# A nanobody against a DUF3168 protein, mutation by mutation

Our starting design is a nanobody that lays all three CDR loops against a helix and the neighbouring loops of its target, a DUF3168 domain-containing protein from Microbacteriaceae. Every structure and binding effect here is a computed prediction; nothing is measured.

The target: MGIVLASALVPTRFVDVEVLVLDFLTARIDAPVHTTVPAERPARFVRLWRNGGAAANRIVDRPQVTVEAWSTDSADAADLANRCRDLLLGAYTPMTLVRGVTEVSGPYSTPDPDTETPRYRFTVQLTVRAKR

The starting nanobody: QVQLQESGGGLVQAGGSLRLSCAASGTLDIILKMGWYRQAPGKERELVAGIGSDGFPLYADSVKGRFTISRDNAKNTVYLQMNSLKPEDTAVYYCAVYVYYRSGGGYSHQYWGQGTQVTVSS

Co-folded model of the target and the binder:
């Protein structure tokens, strides 16, 4: 296995924040979590992606992550979005590299333009330390 | 392909205990959640318990306090300790593993075991 060479030469680096948040939310909600809209779309799911954010320095990153809740019912989509938001703002400490989470924009309704499927979207900024 | 090796089911008297296990192998990238669903005859499949890679558990209300989920990340194995079993727990229990693949722009997929019968007699 040639994995040793890549690891030995890489300096301090930032984690994949999409994977980090995906893992966190997947464990804490009873809905599928994705980074893209699946071709075979579940009736109810959460999508998230990094929507920018810049490193403050070599050891601190400030990524912005957008989270989007889809459901067949608008009230349920809003509730799911708010649950994800509450988890990220209030219960993030198990993500040990994450030093803080702040709200960039709160949940707002943005139905899918093609199907008018209810969905709510919000954005948070994380403060994340690099792995050594 | 992903393989899920389930074990631990069977017949038990009410009030008894069983321990289910499920080991995942094959083409795995990032395992997010592992857990158990169950399906009784004439009913829809329902979540029993799930556990994220950080050890955070999620339980159905009907099993809280009686069932304990745990996982061994080094072995890609999830366990369900089922105590104080009731006839209402009788079902086929399916291991479920949720895997994230970074290739192709990133996607996730939920894999299912073949199921193991748990029967609780009074």
């Amino acid at each position: 296995m040639g994995i040793v060479l890549a690891s030995a030469l890489v300096p301090t680096r930032f984690v994949d924040v999409e994977v980090l948040v995906l893992d966190f939310l997947t464990a804490r909600i009873d809905a599928p979590v994705h980074t893209t809209v699946p071709a075979e779309r579940p009736a109810r799911f959460v999508r998230l992606w990094r929507n920018g954010g810049a490193a403050a320095n070599r050891i601190v990153d400030r990524p912005q992550v957008t989270v989007e809740a889809w459901s067949t019912d608008s009230a349920d989509a809003a509730d799911l979005a708010n649950r994800c938001r509450d988890l990220l703002l209030g219960a993030y400490t198990p993500m040990t590299l994450v030093r803080g989470v702040t709200e960039v924009s709160g949940p707002y309704s943005t139905p899918d333009p093609d199907t008018e499927t209810p969905r709510y979207r919000f954005t948070v900024q994380l403060t994340v330390r690099a792995k050594r | 392909q992903v393989q899920l090796q389930e074990s631990g089911g069977g017949l038990v008297q009410a009030g008894g205990s069983l321990r289910l296990s499920c080991a995942a192998s094959g083409t795995l990238d990032i395992i997010l959640k592992m857990g158990w669903y169950r399906q009784a005859p004439g009913k829809e499949r329902e979540l029993v318990a799930g556990i994220g890679s950080d050890g955070f558990p999620l339980y159905a209300d009907s099993v809280k306090g009686r069932f304990t989920i745990s996982r061994d990340n080094a072995k890609n194995t999830v366990y369900l300790q089922m105590n104080s079993l009731k006839p209402e727990d009788t079902a086929v229990y399916y291991c479920a593993v949720y895997v994230y693949y970074r290739s192709g722009g990133g996607y996730s997929h939920q894999y299912w075991g073949q199921g193991t019968q748990v029967t609780v007699s009074s």

Numbering runs sequentially along each chain, with no antibody scheme. In CDR1, I30 rests on target V19, L32 lies across target L22, D23 and T26, and K33 hydrogen-bonds to the target backbone at T26 and I29. In CDR2, S53 hydrogen-bonds to target D23, while D54 and F56 meet target R28 through a salt bridge and packing.

CDR3 spans helix and loops. Its Y98 covers target T26 and P32, Y100 covers target V19, L22 and T35, and R102 pairs with target D16. G106 and S108 hydrogen-bond along the target's V33 to T35 stretch.

We compare each mutant with the parent, the best design so far.

## The helix face and the loop beside it

Consider L32W+S53P. Predicted affinity falls far below the parent's, and no reliable pose emerges. Tryptophan may be too bulky for leucine's place on the target helix, and proline cannot supply serine's hydrogen bond to target D23. Either could be responsible.

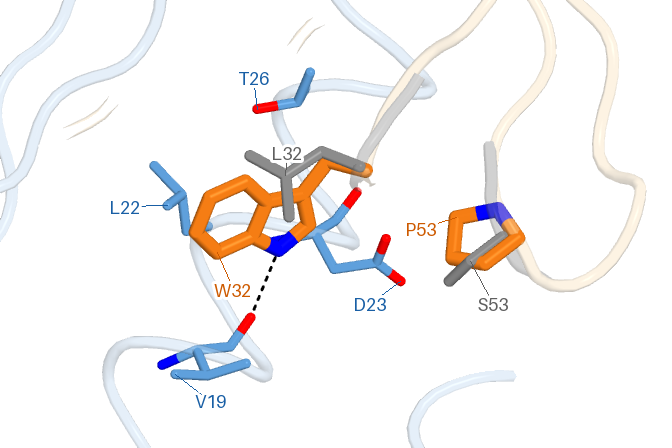
L32W+S53P beside target V19, L22, D23 and T26, with old side chains gray, new ones orange and target residues blue. The close-ups each come from a single predicted structure, whose polar contacts are dashed; the text goes by what most predictions agree on, which may be fewer bonds.

For G106E+S108T, the model expects binding to rise. Threonine keeps the hydrogen bond to target H34 but drops the one to the V33 backbone. Position 106 loses its backbone bond to target T35, and the glutamate sits near the like charges of target D16 and E18. These contacts don't explain the gain, but this mutant becomes the parent.

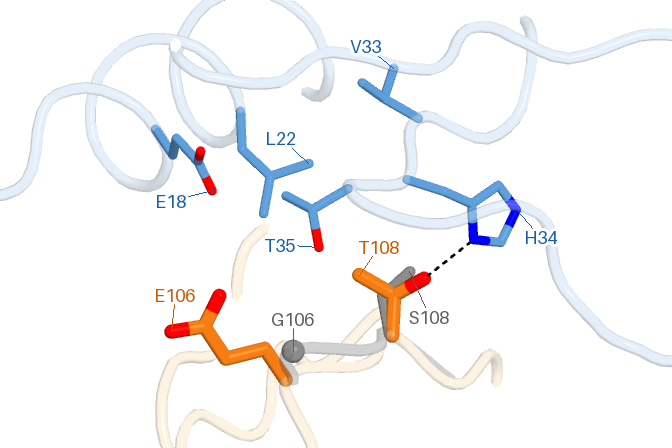
G106E+S108T with target E18, L22, V33, H34 and T35.

## CDR2 and its neighbours along the helix

The prediction for G52A+Y100M places it far below the parent, with no dependable pose. In the parent, G52 only grazes target A27, and Y100 covers target V19 and L22. A flexible methionine may replace that broad ring poorly, or even a methyl group at 52 may be unwelcome.

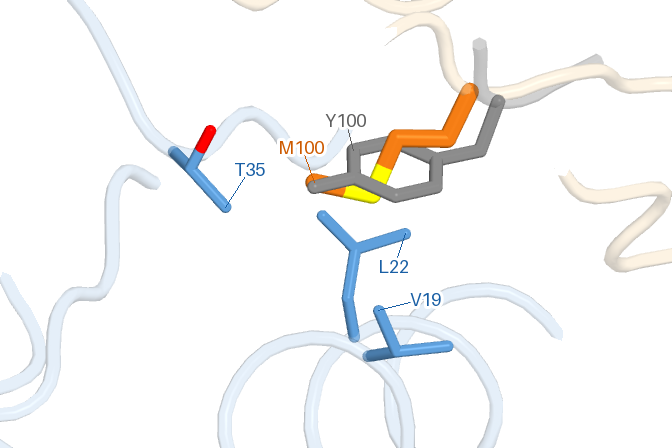
Y100M with target V19, L22 and T35.

Next is I30V+G52L, predicted to underperform the parent badly. Again the model cannot place the binder with confidence. I30 has only a glancing contact with target V19 in this parent, so suspicion falls on the leucine, which may crowd the helix near target A27.

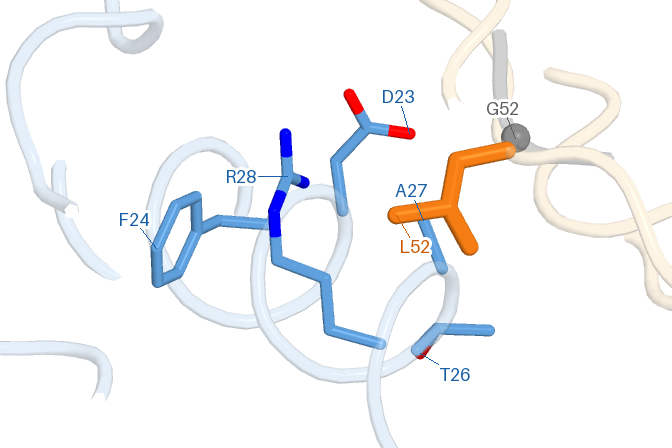
G52L, overlaid on the parent's pose, with target D23, F24, T26, A27 and R28.

After G52Y+E106L, we expect a large loss in affinity. Leucine removes a charge near target D16 and E18, which sounds helpful, but tyrosine puts a whole ring where glycine has only hydrogen. Without a trustworthy pose, we cannot separate the effects.

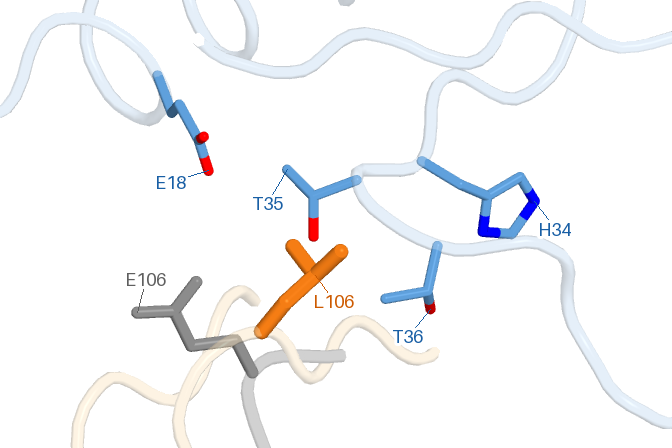
E106L, overlaid on the parent's pose, with target E18, H34, T35 and T36.

With D54E+E106Q in place, the modelled binder falls far short of the parent. Q106 sheds the charge and regains the backbone bond to target T35. E54 keeps the salt bridge to target R28, but the longer side chain brings its charge close to target D23. That repulsion, or the loss of L32's packing on target T26, may contribute.

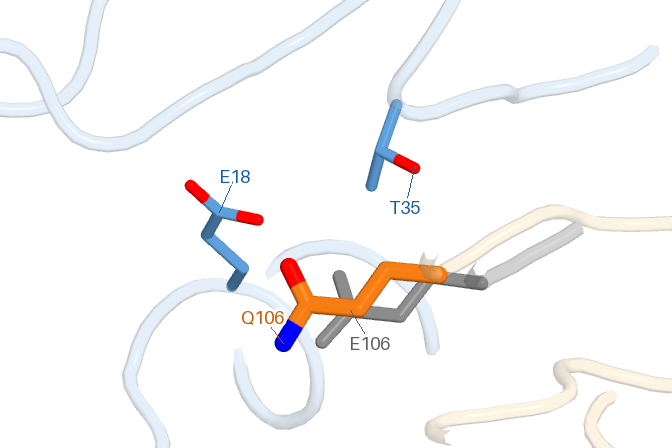
E106Q with target E18 and T35.

Now consider G52S+D54G. Predicted affinity drops steeply, and the pose is uncertain. Glycine at 54 cannot pair with target R28. And all four replacements for G52, small or large, accompany an unresolved pose, which suggests limited room or a backbone shape that needs glycine.

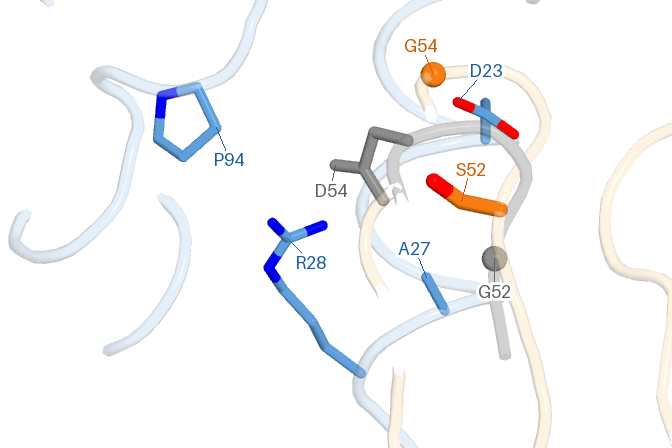
G52S+D54G with target D23, A27, R28 and P94.

## CDR3 and the target's H34 loop

For F56Y+Y107Q+T108V, the model expects stronger binding. Y56 still lies against target R28. Q107 hydrogen-bonds to target T35, where tyrosine had no steady contact. V108 exchanges threonine's hydrogen bond for packing on target L22 and H34, plausibly a good use of a nonpolar side chain beside a leucine.

E106 also now packs on target P38 and bonds to the A39 backbone, while Y98 loses its bond to the target V33 backbone. No single mutation can take the credit, and all three carry forward.

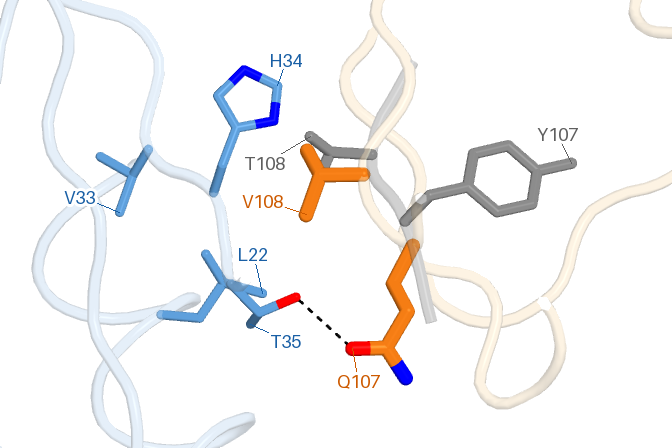
Y107Q+T108V with target L22, V33, H34 and T35.

The calculation puts L32R+D54Q far below the parent and finds no convincing pose. Arginine might reach target D23, but it also brings charge to leucine's nonpolar contact with target L22. Neutral glutamine, meanwhile, cannot form a salt bridge with target R28.

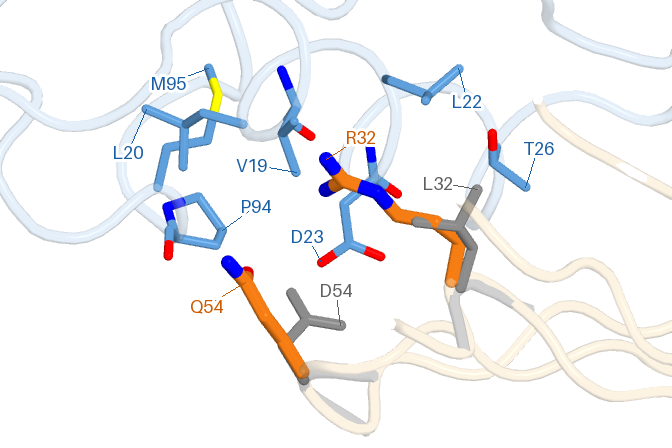
L32R+D54Q, overlaid on the parent's pose, with target V19, L20, L22, D23, T26, P94 and M95.

Then comes L32V+R102N+V108I, predicted to trail the parent by a wide margin. The shorter V32 touches target D23 and T26 but misses L22. I108 keeps target L22 but loses H34, and E106 loses target P38 and A39. Position 102 has no steady partner before or after, so lost packing is the likelier cause.

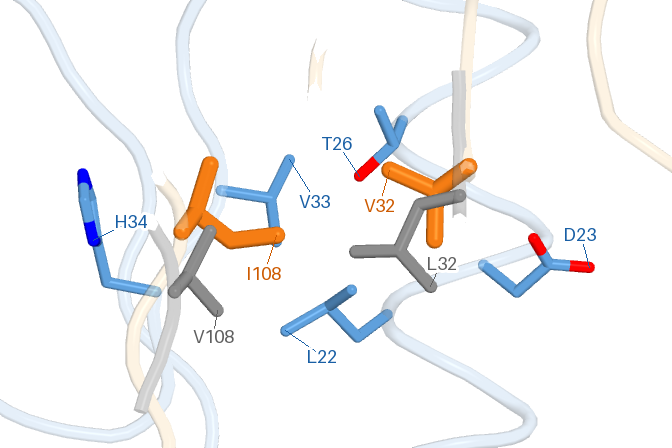
L32V+V108I with target L22, D23, T26, V33 and H34.

After Y56A+R102P+Q107Y, expect a loss in affinity. Alanine only brushes target A27 and R28, and P102 finds no steady partner. Y107 packs on target H34 and P38 but gives up the bond to T35, and Y98 loses its packing on target T26 and P32. Gains elsewhere, including a Y100 bond to target T35, apparently don't compensate.

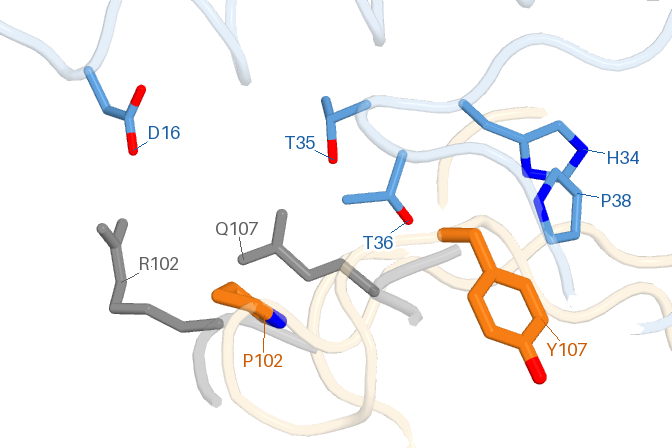
R102P+Q107Y with target D16, H34, T35, T36 and P38.

## Around target T26, L22 and V19

With D54Y+Y98T+Y100M, the binder appears much weaker than the parent in the model, and its placement is unreliable. This removes the charge facing target R28, the ring over target T26 and P32, and the ring over target V19 and L22. We cannot tell which matters most.

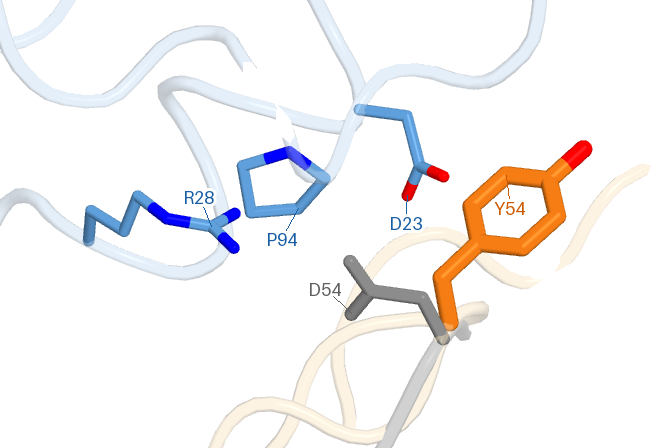
D54Y, overlaid on the parent's pose, with target D23, R28 and P94.

Consider Y98I+R102H. Predicted affinity rises above the parent's. Isoleucine keeps the packing on target T26 while letting go of P32, and binder L32 regains its own contact with T26. H102, like the arginine, has no steady contact. A compact nonpolar residue at 98 may let the helix seat better, though the pair is only tested together. This is our new parent.

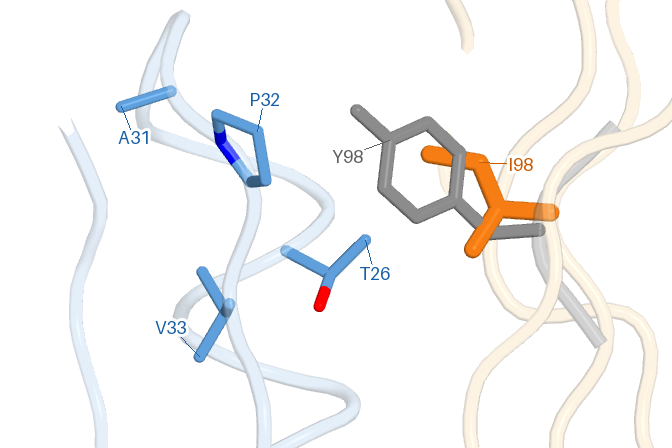
Y98I with target T26, A31, P32 and V33.

For K33H+Y56R, the model expects binding to fall sharply, and it offers no firm pose. K33 packs on target T26 and bonds to its backbone, a reach histidine may lack. Arginine at 56 replaces a ring lying on target A27 and R28, and could repel that arginine.

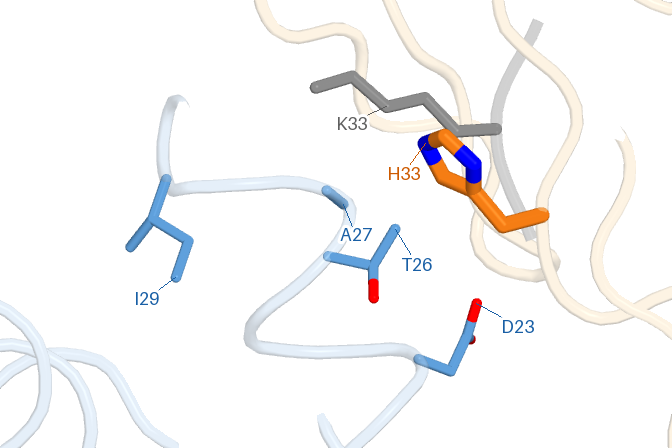
K33H with target D23, T26, A27 and I29.

The prediction ranks L32Y+Y100F+V108I far below the parent. Yet all three positions keep their packing partners, and Y32 adds a hydrogen bond to the target V19 backbone. The contacts don't account for this loss: touching the same residues need not mean fitting as well.

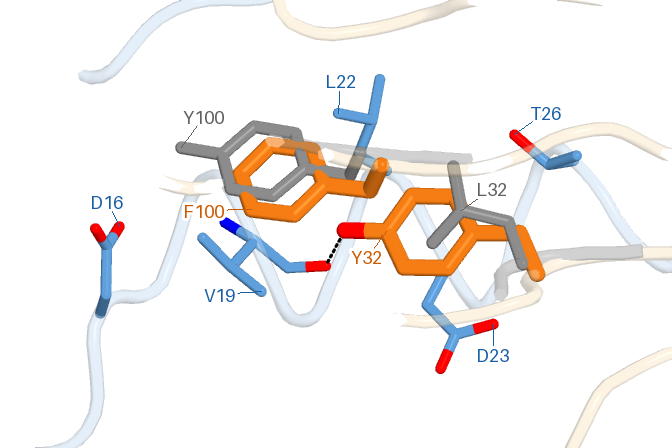
L32Y+Y100F with target D16, V19, L22, D23 and T26.

Take L32I+S53A+Y100R, predicted to underperform the parent. R100 gains a salt bridge with target D23, but alanine gives up serine's hydrogen bond to that same residue. Both I32 and R100 lose contact with target L22, and Q107 loses its bond to target T35. The new charge pair seems a poor exchange for all that.

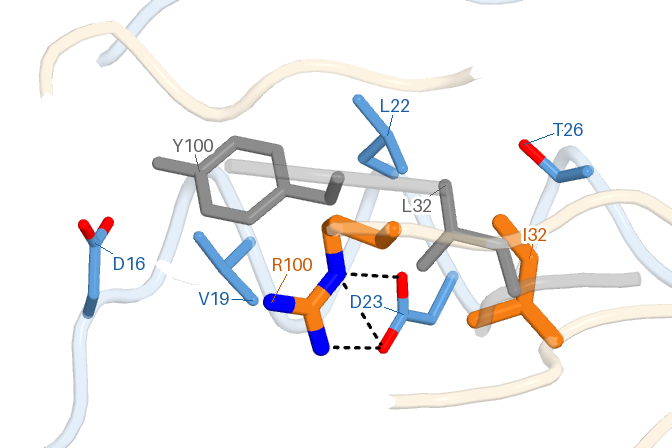
L32I+Y100R with target D16, V19, L22, D23 and T26.

After L58A+Y100H, predicted affinity is lower than the parent's. Alanine loses leucine's packing on target R28, and the smaller, more polar histidine ring keeps target L22 but not V19. K33's bond to the target T26 backbone goes too, as does framework L47's contact with target D30. Thinner packing may loosen the whole interface.

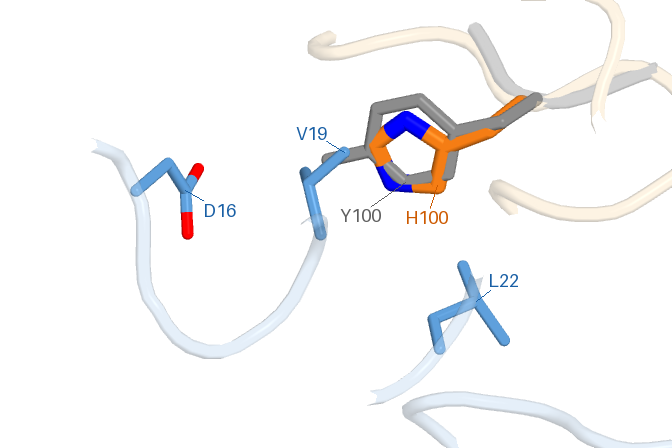
Y100H with target D16, V19 and L22.

With Y100S+E106S in place, the modelled binder is far weaker than the parent. S100 loses target V19 and scarcely reaches L22. S106 makes a backbone bond to target T35 but gives up P38 and A39, while Q107 loses its own bond to T35. The serines seem too short to cover either patch.

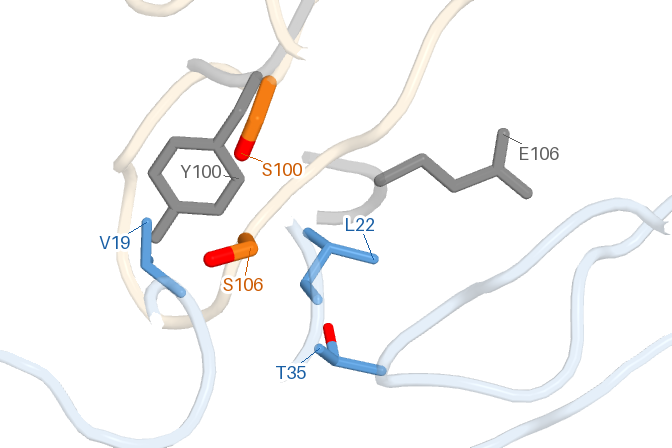
Y100S+E106S, with the parent overlaid on the new pose, beside target V19, L22 and T35.

## What this target wants

The best design carries F56Y+Y98I+R102H+G106E+Y107Q+S108V. It is predicted to bind far better than the start, with a confidently modelled interface.

Its sequence: QVQLQESGGGLVQAGGSLRLSCAASGTLDIILKMGWYRQAPGKERELVAGIGSDGYPLYADSVKGRFTISRDNAKNTVYLQMNSLKPEDTAVYYCAVIVYYHSGGEQVHQYWGQGTQVTVSS

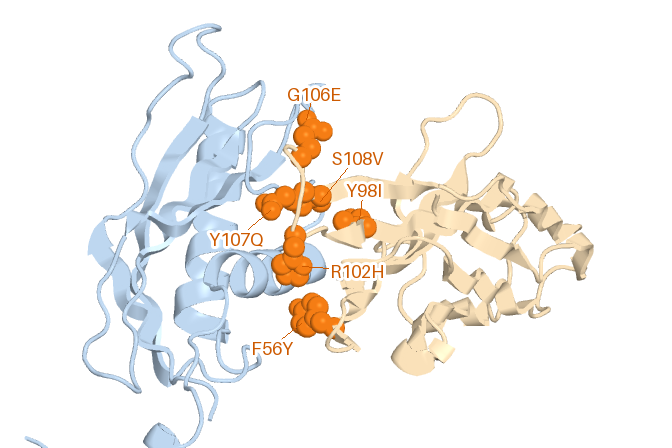
The final complex, target pale blue and binder pale orange, with side chains that differ from the start as orange spheres.

Since the mutations always come in groups, these preferences are inferences. On the helix, the predictions favor close nonpolar packing: binder L32, Y100 and V108 around target L22, Y100 also on target V19, and I98 on target T26. Binder K33 bonds to the target T26 backbone, and S53 to target D23. At target R28, they favor a short acid at binder position 54, with an aromatic ring at 56 and leucine at 58.

Along the target's loops, they favor binder Q107 bonding to T35, E106 reaching P38 and A39, and L47 resting on D30. Binder position 102 needs no steady salt bridge.

They argue against any side chain at binder position 52, against replacing L32, D54 or Y100, and against enlarging V108. Above all, they disfavor giving up packing on target L22, even for a new salt bridge.